# Design review: a minibinder for an Alkaliphilus FMN-binding domain protein

The target is an FMN-binding domain-containing protein from Alkaliphilus.

Target sequence: MKRGYRLIKSLYYTIIFLTTIFLIGCTSTYSGKVPAIIQEELMEGDEAYNLAKYKTDNITYVYHVKRSTGEEVIIQLAEGEGYKDTIHLLVVISVTNNSLAKVMVLEHTETASYGGYVTESWFLDRFIGKKTNKQLVAAKIATKNPEEVSIITGATVTSEAVINAVNSCIENFQMIKEGELQ

Starting binder: QNNYDSKNYKKGTIIIDYKDGEQIFKPFYIPKSLSGEERNEFLEKVHKEAVKAAKEPGDVDDDDVEIEV

Predicted starting complex, target first:
Amino acid sequence: MKRGYRLIKSLYYTIIFLTTIFLIGCTSTYSGKVPAIIQEELMEGDEAYNLAKYKTDNITYVYHVKRSTGEEVIIQLAEGEGYKDTIHLLVVISVTNNSLAKVMVLEHTETASYGGYVTESWFLDRFIGKKTNKQLVAAKIATKNPEEVSIITGATVTSEAVINAVNSCIENFQMIKEGELQ
Amino acid sequence: QNNYDSKNYKKGTIIIDYKDGEQIFKPFYIPKSLSGEERNEFLEKVHKEAVKAAKEPGDVDDDDVEIEV
């Protein structure tokens, strides 16, 4: 039978090992819980609340982010049906301003091969500042109304897919406001 | 408003699963210069502080708070 000193040393090593495994388990991660793009959107002092109950057929992730500045946004990862490919979007809506703050096509989630211009900032910036009290409308010519978004000539289907996906996020935002942000 | 540069720091995420089903994410930053036991001690401290902070507004156990780096 081994001496009590060896047994005590073995117990200490077991306790340290179990403590280490627990801490590693806490840091070894369930990497699917937070999409990398959402982690990139969070800044120091931010808190993101998972609004999983507001997922829809084409909105796969929904977060309420409270910034350390006091600003609040709703971040949604949405899908639009492009010409041949699914278009993956990050859509950020300002709670304070009730307006679109950001629309981005995720490079790793496919740009439509026919309408790849929808990834360009000169197109996507047309969404910034649009109010969320109305659905956006595609415009083929110069815009006349604030809810109108000029589409890309030669990429009508793809442009409209982006607009439709953003409109889904606007509709979902209204539901979130009614249910969560009273 | 990120005070931590990516040259010297890696961003991680604190994940809090409250008993009522609410889930919250918070960023944290770890110096890239840490390795081995120093890194483990830093992460243990981050976890301990996160658990303490999370218990103020709601009901959580230590196992309900995870750290992802």

Every structure and binding effect described here is computed, and none has been measured.

## The binder's second strand

The first variant is K26E/P27E. In the starting binder, K26 forms a salt bridge with target E47, and P27 rests against target L42. The thing to know about K26E/P27E is that it greatly weakens the predicted interaction. No reliable bound arrangement emerges, so there are no new contacts to read. Repulsion is a plausible cause, since two carboxylates arrive beside the target's acidic stretch from E44 to E47. The starting binder remains the working design.

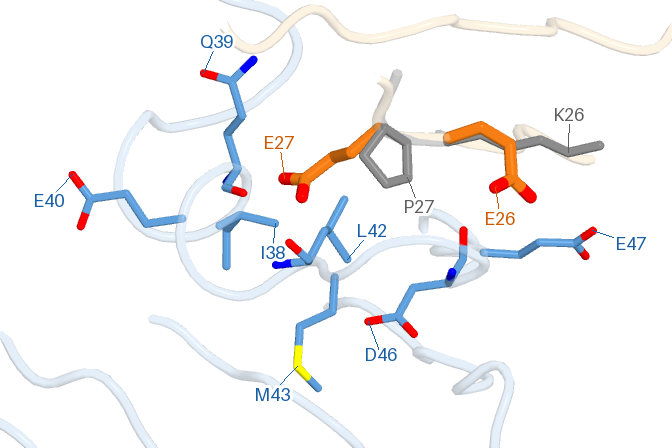
K26E/P27E overlaid on the earlier pose near target L42, D46 and E47, with old side chains gray, new ones orange and target residues blue. Only one of the repeated predictions is pictured each time, with dashes for its possible hydrogen bonds; some don't hold up in repeat predictions, and the text doesn't count them.

Q23E/F25L changes two residues that pair through their backbones with a target strand. Q23 pairs with target N50 and makes a further hydrogen bond to it, while F25 pairs with A48 and touches V34 and Y63. After Q23E/F25L, the binder is predicted to bind tighter, and this becomes the working design. E23 preserves the N50 contacts, and L25 keeps those of the phenylalanine while adding target L42. As the binder resettles, its E68 gains a hydrogen bond to target Q39 and its K11 loses one. Leucine may fit this hydrophobic patch better, though the pair does not separate the two effects.

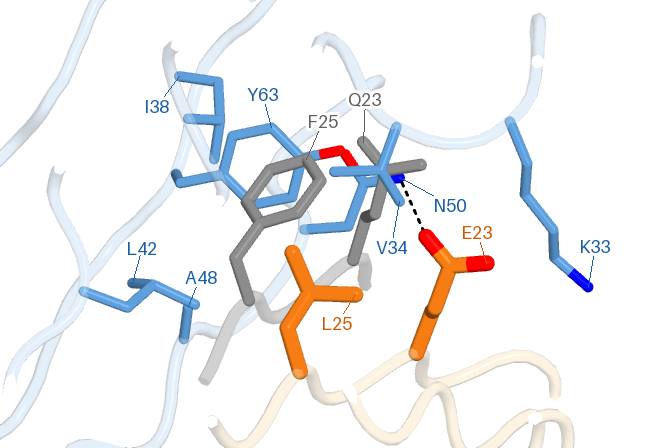
Q23E/F25L beside target V34, L42, A48, N50 and Y63.

## The N-terminal loop and the strand pairing

N3I alters a binder loop residue that only grazes target E44. The N3I variant is predicted to associate about as readily as the working design and is not carried forward. The binder sits a little differently, but isoleucine remains just as marginal, which probably explains why the loss of polarity matters so little.

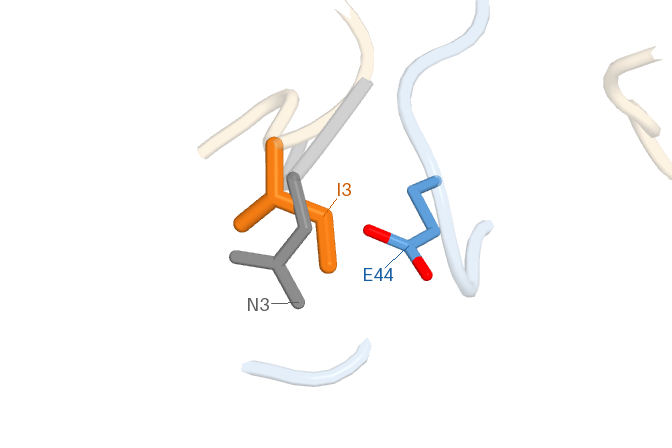
N3I near target E44, with the old binder overlaid on the new pose.

L25S/L43F replaces the leucine nestled among target V34, L42, A48 and Y63, along with a binder helix residue that has no lasting contact with the target. For L25S/L43F, the prediction is weaker affinity, and the working design stands. In an altered pose, S25 holds the backbone pairing with A48 but loses all of the leucine's packing, and F43 stays clear of the target. A small polar side chain probably leaves the patch uncovered, although F43 could also affect the binder's fold.

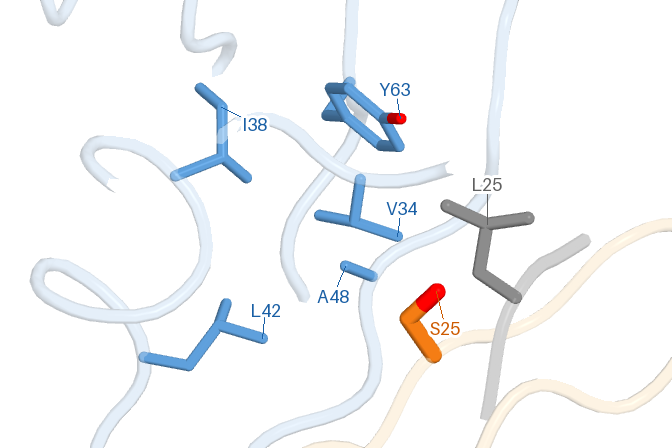
L25S against target V34, L42, A48 and Y63.

E23D/K55R makes two conservative substitutions. Binder E23 pairs with target N50 and makes an additional hydrogen bond to it, whereas K55 sits in the helix, off the interface. With E23D/K55R installed, the binder is expected to be far inferior, so neither is kept. D23 retains the backbone pairing but not the additional bond, and the repositioned binder loses the contact between its E22 and target Y49. R55 makes no lasting contact. Aspartate may be too short here, and it is generally less comfortable in a strand than glutamate.

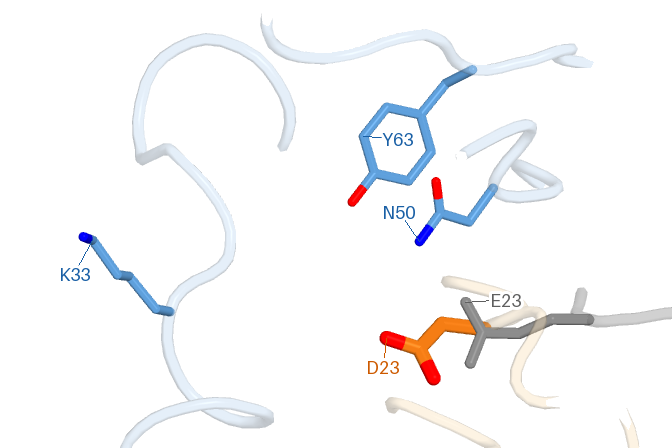
E23D beside target K33, N50 and Y63.

P27F/E44W introduces two aromatic residues. Binder P27 lies against target L42 and D46, while the binder's own E44 is a helix residue that does not engage the target. Following P27F/E44W, the binder is predicted to bind much less tightly, and the pair is dropped. The complex cannot be modelled with confidence. Phenylalanine may be too bulky for the proline's place, but an effect of tryptophan on the helix cannot be excluded.

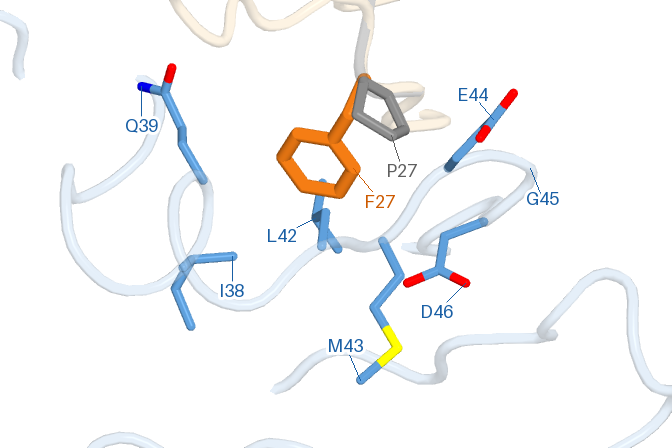
P27F overlaid on the earlier pose, near target L42, M43, E44 and D46.

L25F/K26H restores the original phenylalanine where leucine touches target V34, L42, A48 and Y63, and replaces the lysine that forms a salt bridge with target E47. The main point about L25F/K26H is that it sharply weakens the modelled interaction, leaving the working design in place. No dependable pose is found. Histidine is shorter than lysine and mostly uncharged, so it would be a poor partner for E47, and the ring at position 25 may add a problem of fit.

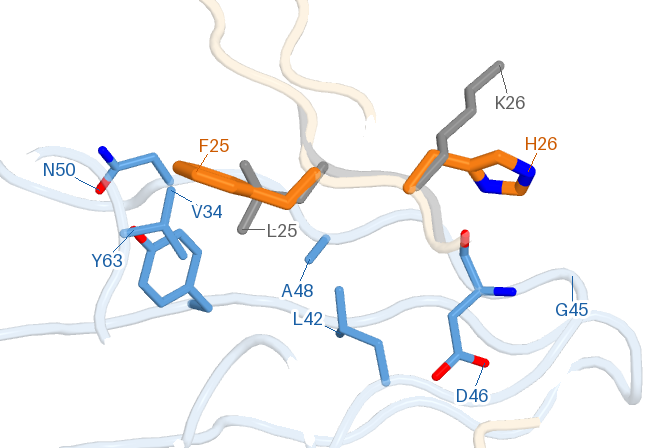
L25F/K26H overlaid on the earlier pose, near target V34, L42, D46, A48 and Y63.

E23K/L25A reverses the charge of the residue bonded to target N50 and trims the leucine that covers the V34 and L42 patch. After E23K/L25A, the binder is expected to bind far more loosely, and both are set aside. Its placement on the target is too uncertain to assign contacts. Alanine presumably gives up most of the leucine's packing, and lysine may be repelled by nearby target K33. Either could account for the result.

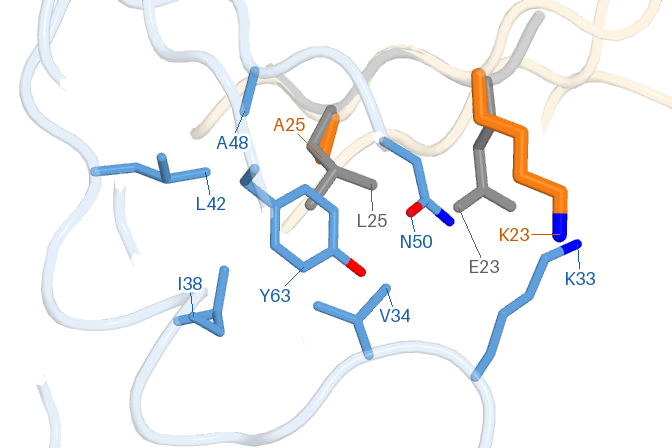
E23K/L25A overlaid on the earlier pose, near target K33, V34, L42 and N50.

## The surface around target Q39 and L42

N3I/T13V combines the loop substitution, at a residue skimming target E44, with one in the binder's first strand, where T13 touches and hydrogen bonds to target Q39. The N3I/T13V variant is predicted to associate more readily and becomes the working design. V13 gives up the hydrogen bond but stays against Q39 and reaches target V34. With the binder reseated, the backbone of its K11 bonds to Q39, while its E68 lets go of that residue. Because N3I alone made little difference and I3 remains peripheral, T13V is the likely contributor. Valine keeps threonine's branched shape, and its nonpolar surface may suit these neighbours better.

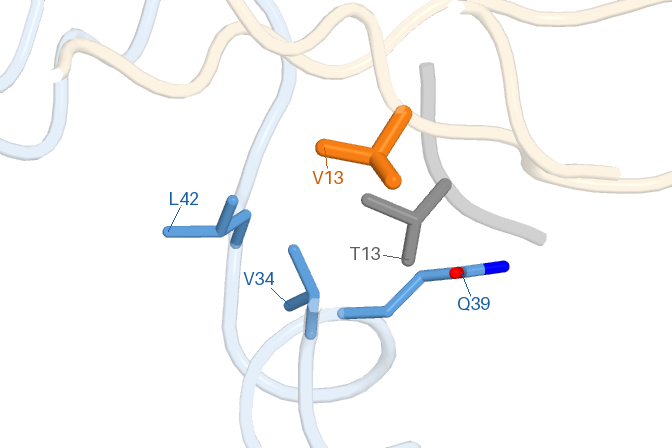
T13V beside target V34, Q39 and L42.

P27Q/E41L exchanges the proline lying against target L42 and D46, together with a binder helix residue away from the interface. For P27Q/E41L, predicted affinity falls steeply, and the pair is not retained. Q27 touches target L42 and M43 and hydrogen bonds to the backbone of E44. In the changed pose, binder E23 also gains a salt bridge with target K33, while L41 makes no lasting contact. These additions do not explain the decline. Proline's rigid, compact shape may matter more than the bonds a replacement can offer.

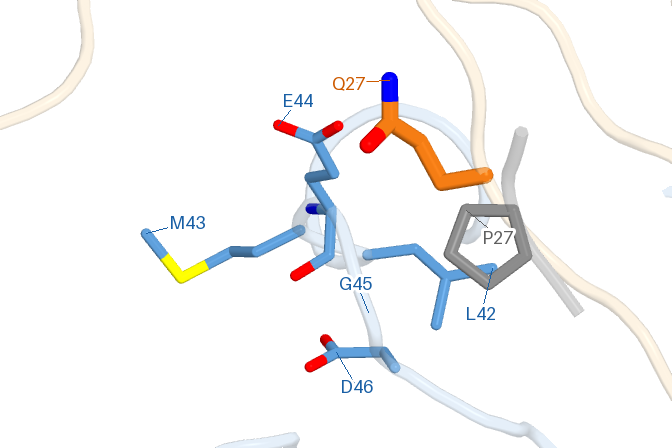
P27Q beside the target loop from L42 to D46.

I3L/V13M changes the isoleucine at the fringe of target E44 and the valine against target V34 and Q39. With I3L/V13M installed, the binder is expected to be much poorer, so the working design is unchanged. L3 stays peripheral, and M13 touches Q39 and L42 but no longer V34. The binder moves, bringing its P27 against target M43, and its K11 now bonds to the backbone of Q39 instead of using its own backbone. The long, flexible methionine is the likelier culprit, perhaps displacing a strand that sits well with valine.

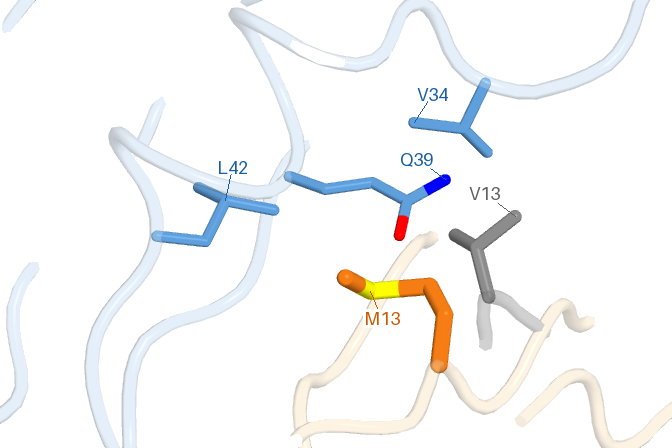
V13M beside target V34, Q39 and L42.

G12R/Y29L replaces a binder glycine that just brushes target Q39 and a tyrosine that leans on target E44. Following G12R/Y29L, the binder is predicted to bind far less tightly, and neither is adopted. R12 hardly engages Q39, and L29 loses hold of the target. The binder also loses its Y4 contact with E44 and its K11 backbone bond to Q39, and new contacts from its I24 to target E47 and its E68 to target V34 do not compensate. Losing both tyrosine contacts may release this edge of the interface, though replacing glycine could also strain the binder.

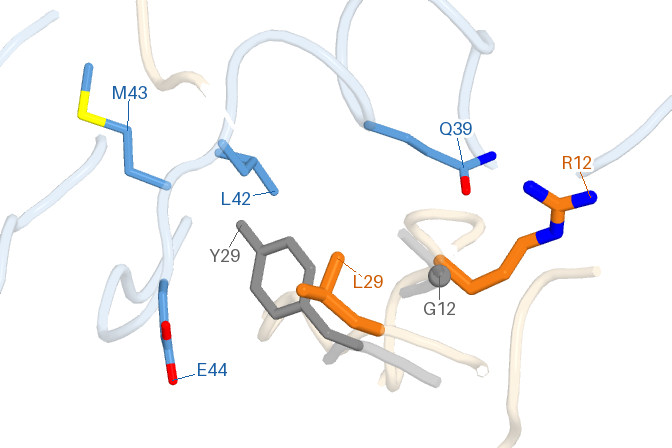
G12R/Y29L near target Q39, L42, M43 and E44.

## The third strand and the rest of the binding face

E68Q acts on the binder's third strand, where glutamate makes only glancing contact with target G32, K33, V34 and Q39. What matters about E68Q is that it strengthens the predicted interaction, making this variant the working design. Q68 hydrogen bonds to Q39 and to the backbone of V34. Unlike a carboxylate, its amide can donate as well as accept hydrogen bonds, which likely suits these partners. Binder V13 loses its contact with V34, so that contact appears dispensable once Q68 is present.

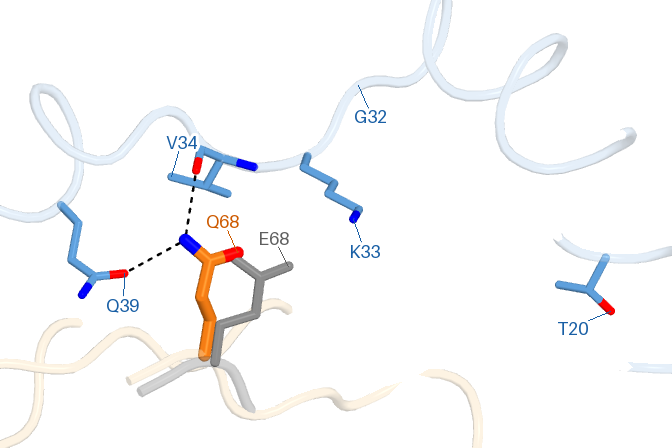
E68Q beside target G32, K33, V34 and Q39.

P27E alone replaces the binder proline resting against target L42 and D46. After P27E, the binder is predicted to bind much more loosely, and proline stays. E27 touches target M43 and E44 and bonds to the backbone of G45, but leaves L42. The binder rearranges, with its V13 meeting target V34 and its Q68 meeting S31. Repulsion from the acidic loop may contribute, yet variants with neutral glutamine or phenylalanine also fare badly, suggesting that the loss of proline itself is the common problem.

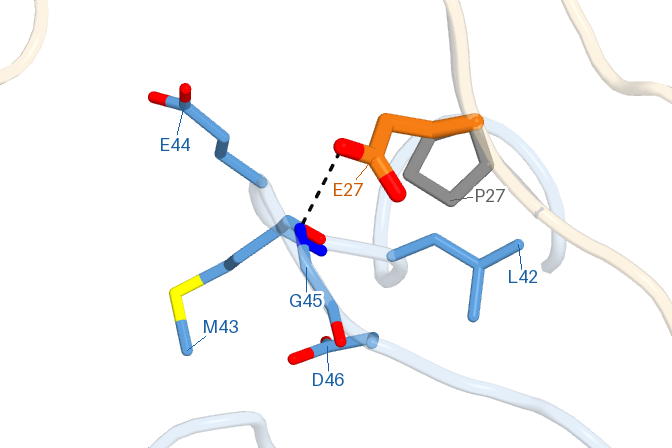
P27E near target L42 through D46, with the old binder overlaid on the new pose.

I3L alone changes the binder loop residue that skirts target E44. The I3L variant is predicted to associate about as readily as the working design, which keeps isoleucine. The pose adjusts, but L3 is no more engaged than I3. This supports the inference that methionine caused the decline in I3L/V13M.

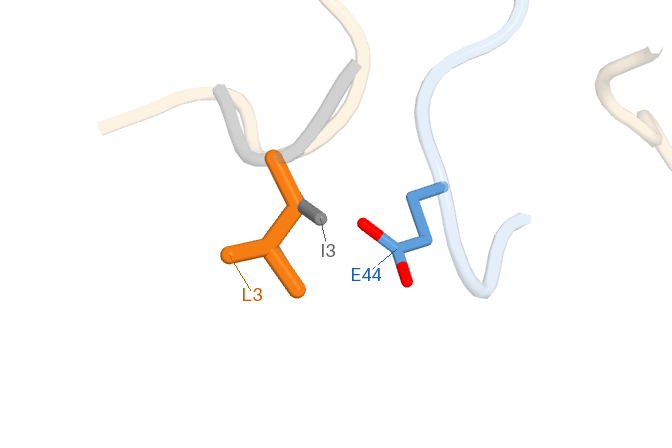
I3L near target E44, with the old binder overlaid on the new pose.

L25F alone swaps the binder leucine that contacts target V34, L42, A48 and Y63. For L25F, the computed affinity is far weaker, so leucine is retained. F25 keeps the backbone pairing and most of the packing, but trades L42 for N50, while binder V13 regains target V34. The flat ring apparently fits this patch less well than a branched aliphatic side chain. That suggests F25L contributed to the earlier gain, and that K26H need not be solely responsible for the decline in L25F/K26H.

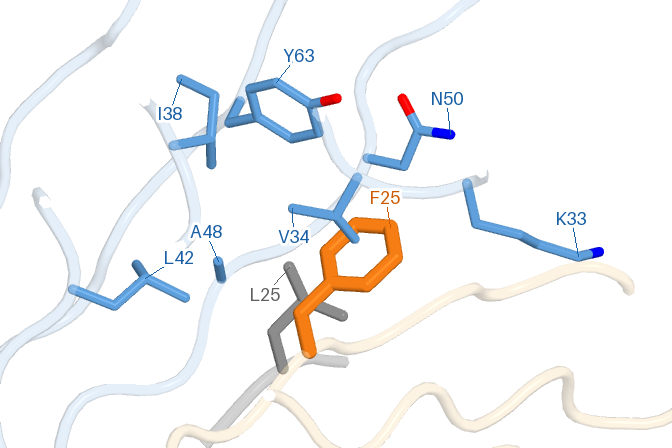
L25F among target V34, L42, A48, N50 and Y63.

## What this target wants from a binder

The best design carries N3I/T13V/Q23E/F25L/E68Q. It is predicted to bind far better than the starting binder, with a confidently modelled interface.

Final binder: QNIYDSKNYKKGVIIIDYKDGEEILKPFYIPKSLSGEERNEFLEKVHKEAVKAAKEPGDVDDDDVEIQV

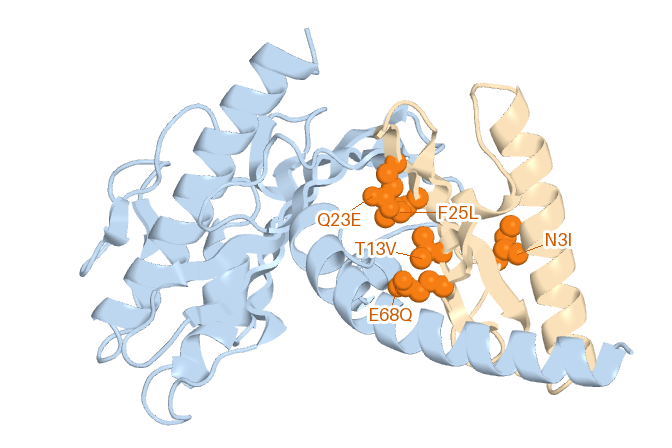
The whole final complex, with the target pale blue, the binder pale orange and side chains that differ from the start shown as orange spheres.

The predictions favor a binder strand that pairs with target A48 and N50 through positions 25 and 23, with binder E22 and I24 against target Y49. The clearest side-chain preferences are leucine at 25, covering target V34, L42, A48 and Y63, and proline at 27, against L42 and D46. Around target Q39, they favor a compact valine at 13 and a glutamine at 68 that bridges Q39 and the V34 backbone.

Support is less direct for glutamate at 23, lysine at 26 opposite target E47, and glycine at 12 with tyrosine at 29, because these were only changed in pairs. Binder Y4, K11 and I15 also contact the target but were never varied. Position 3 accepts asparagine, isoleucine or leucine with little predicted effect.

The predictions argue against replacing P27, putting an aromatic or very small residue at 25, or lengthening the side chain at 13. More tentatively, they disfavor shortening or reversing the charge of E23 and removing the positive charge at 26. New contacts alone are a poor guide, since several variants gain hydrogen bonds while losing predicted affinity.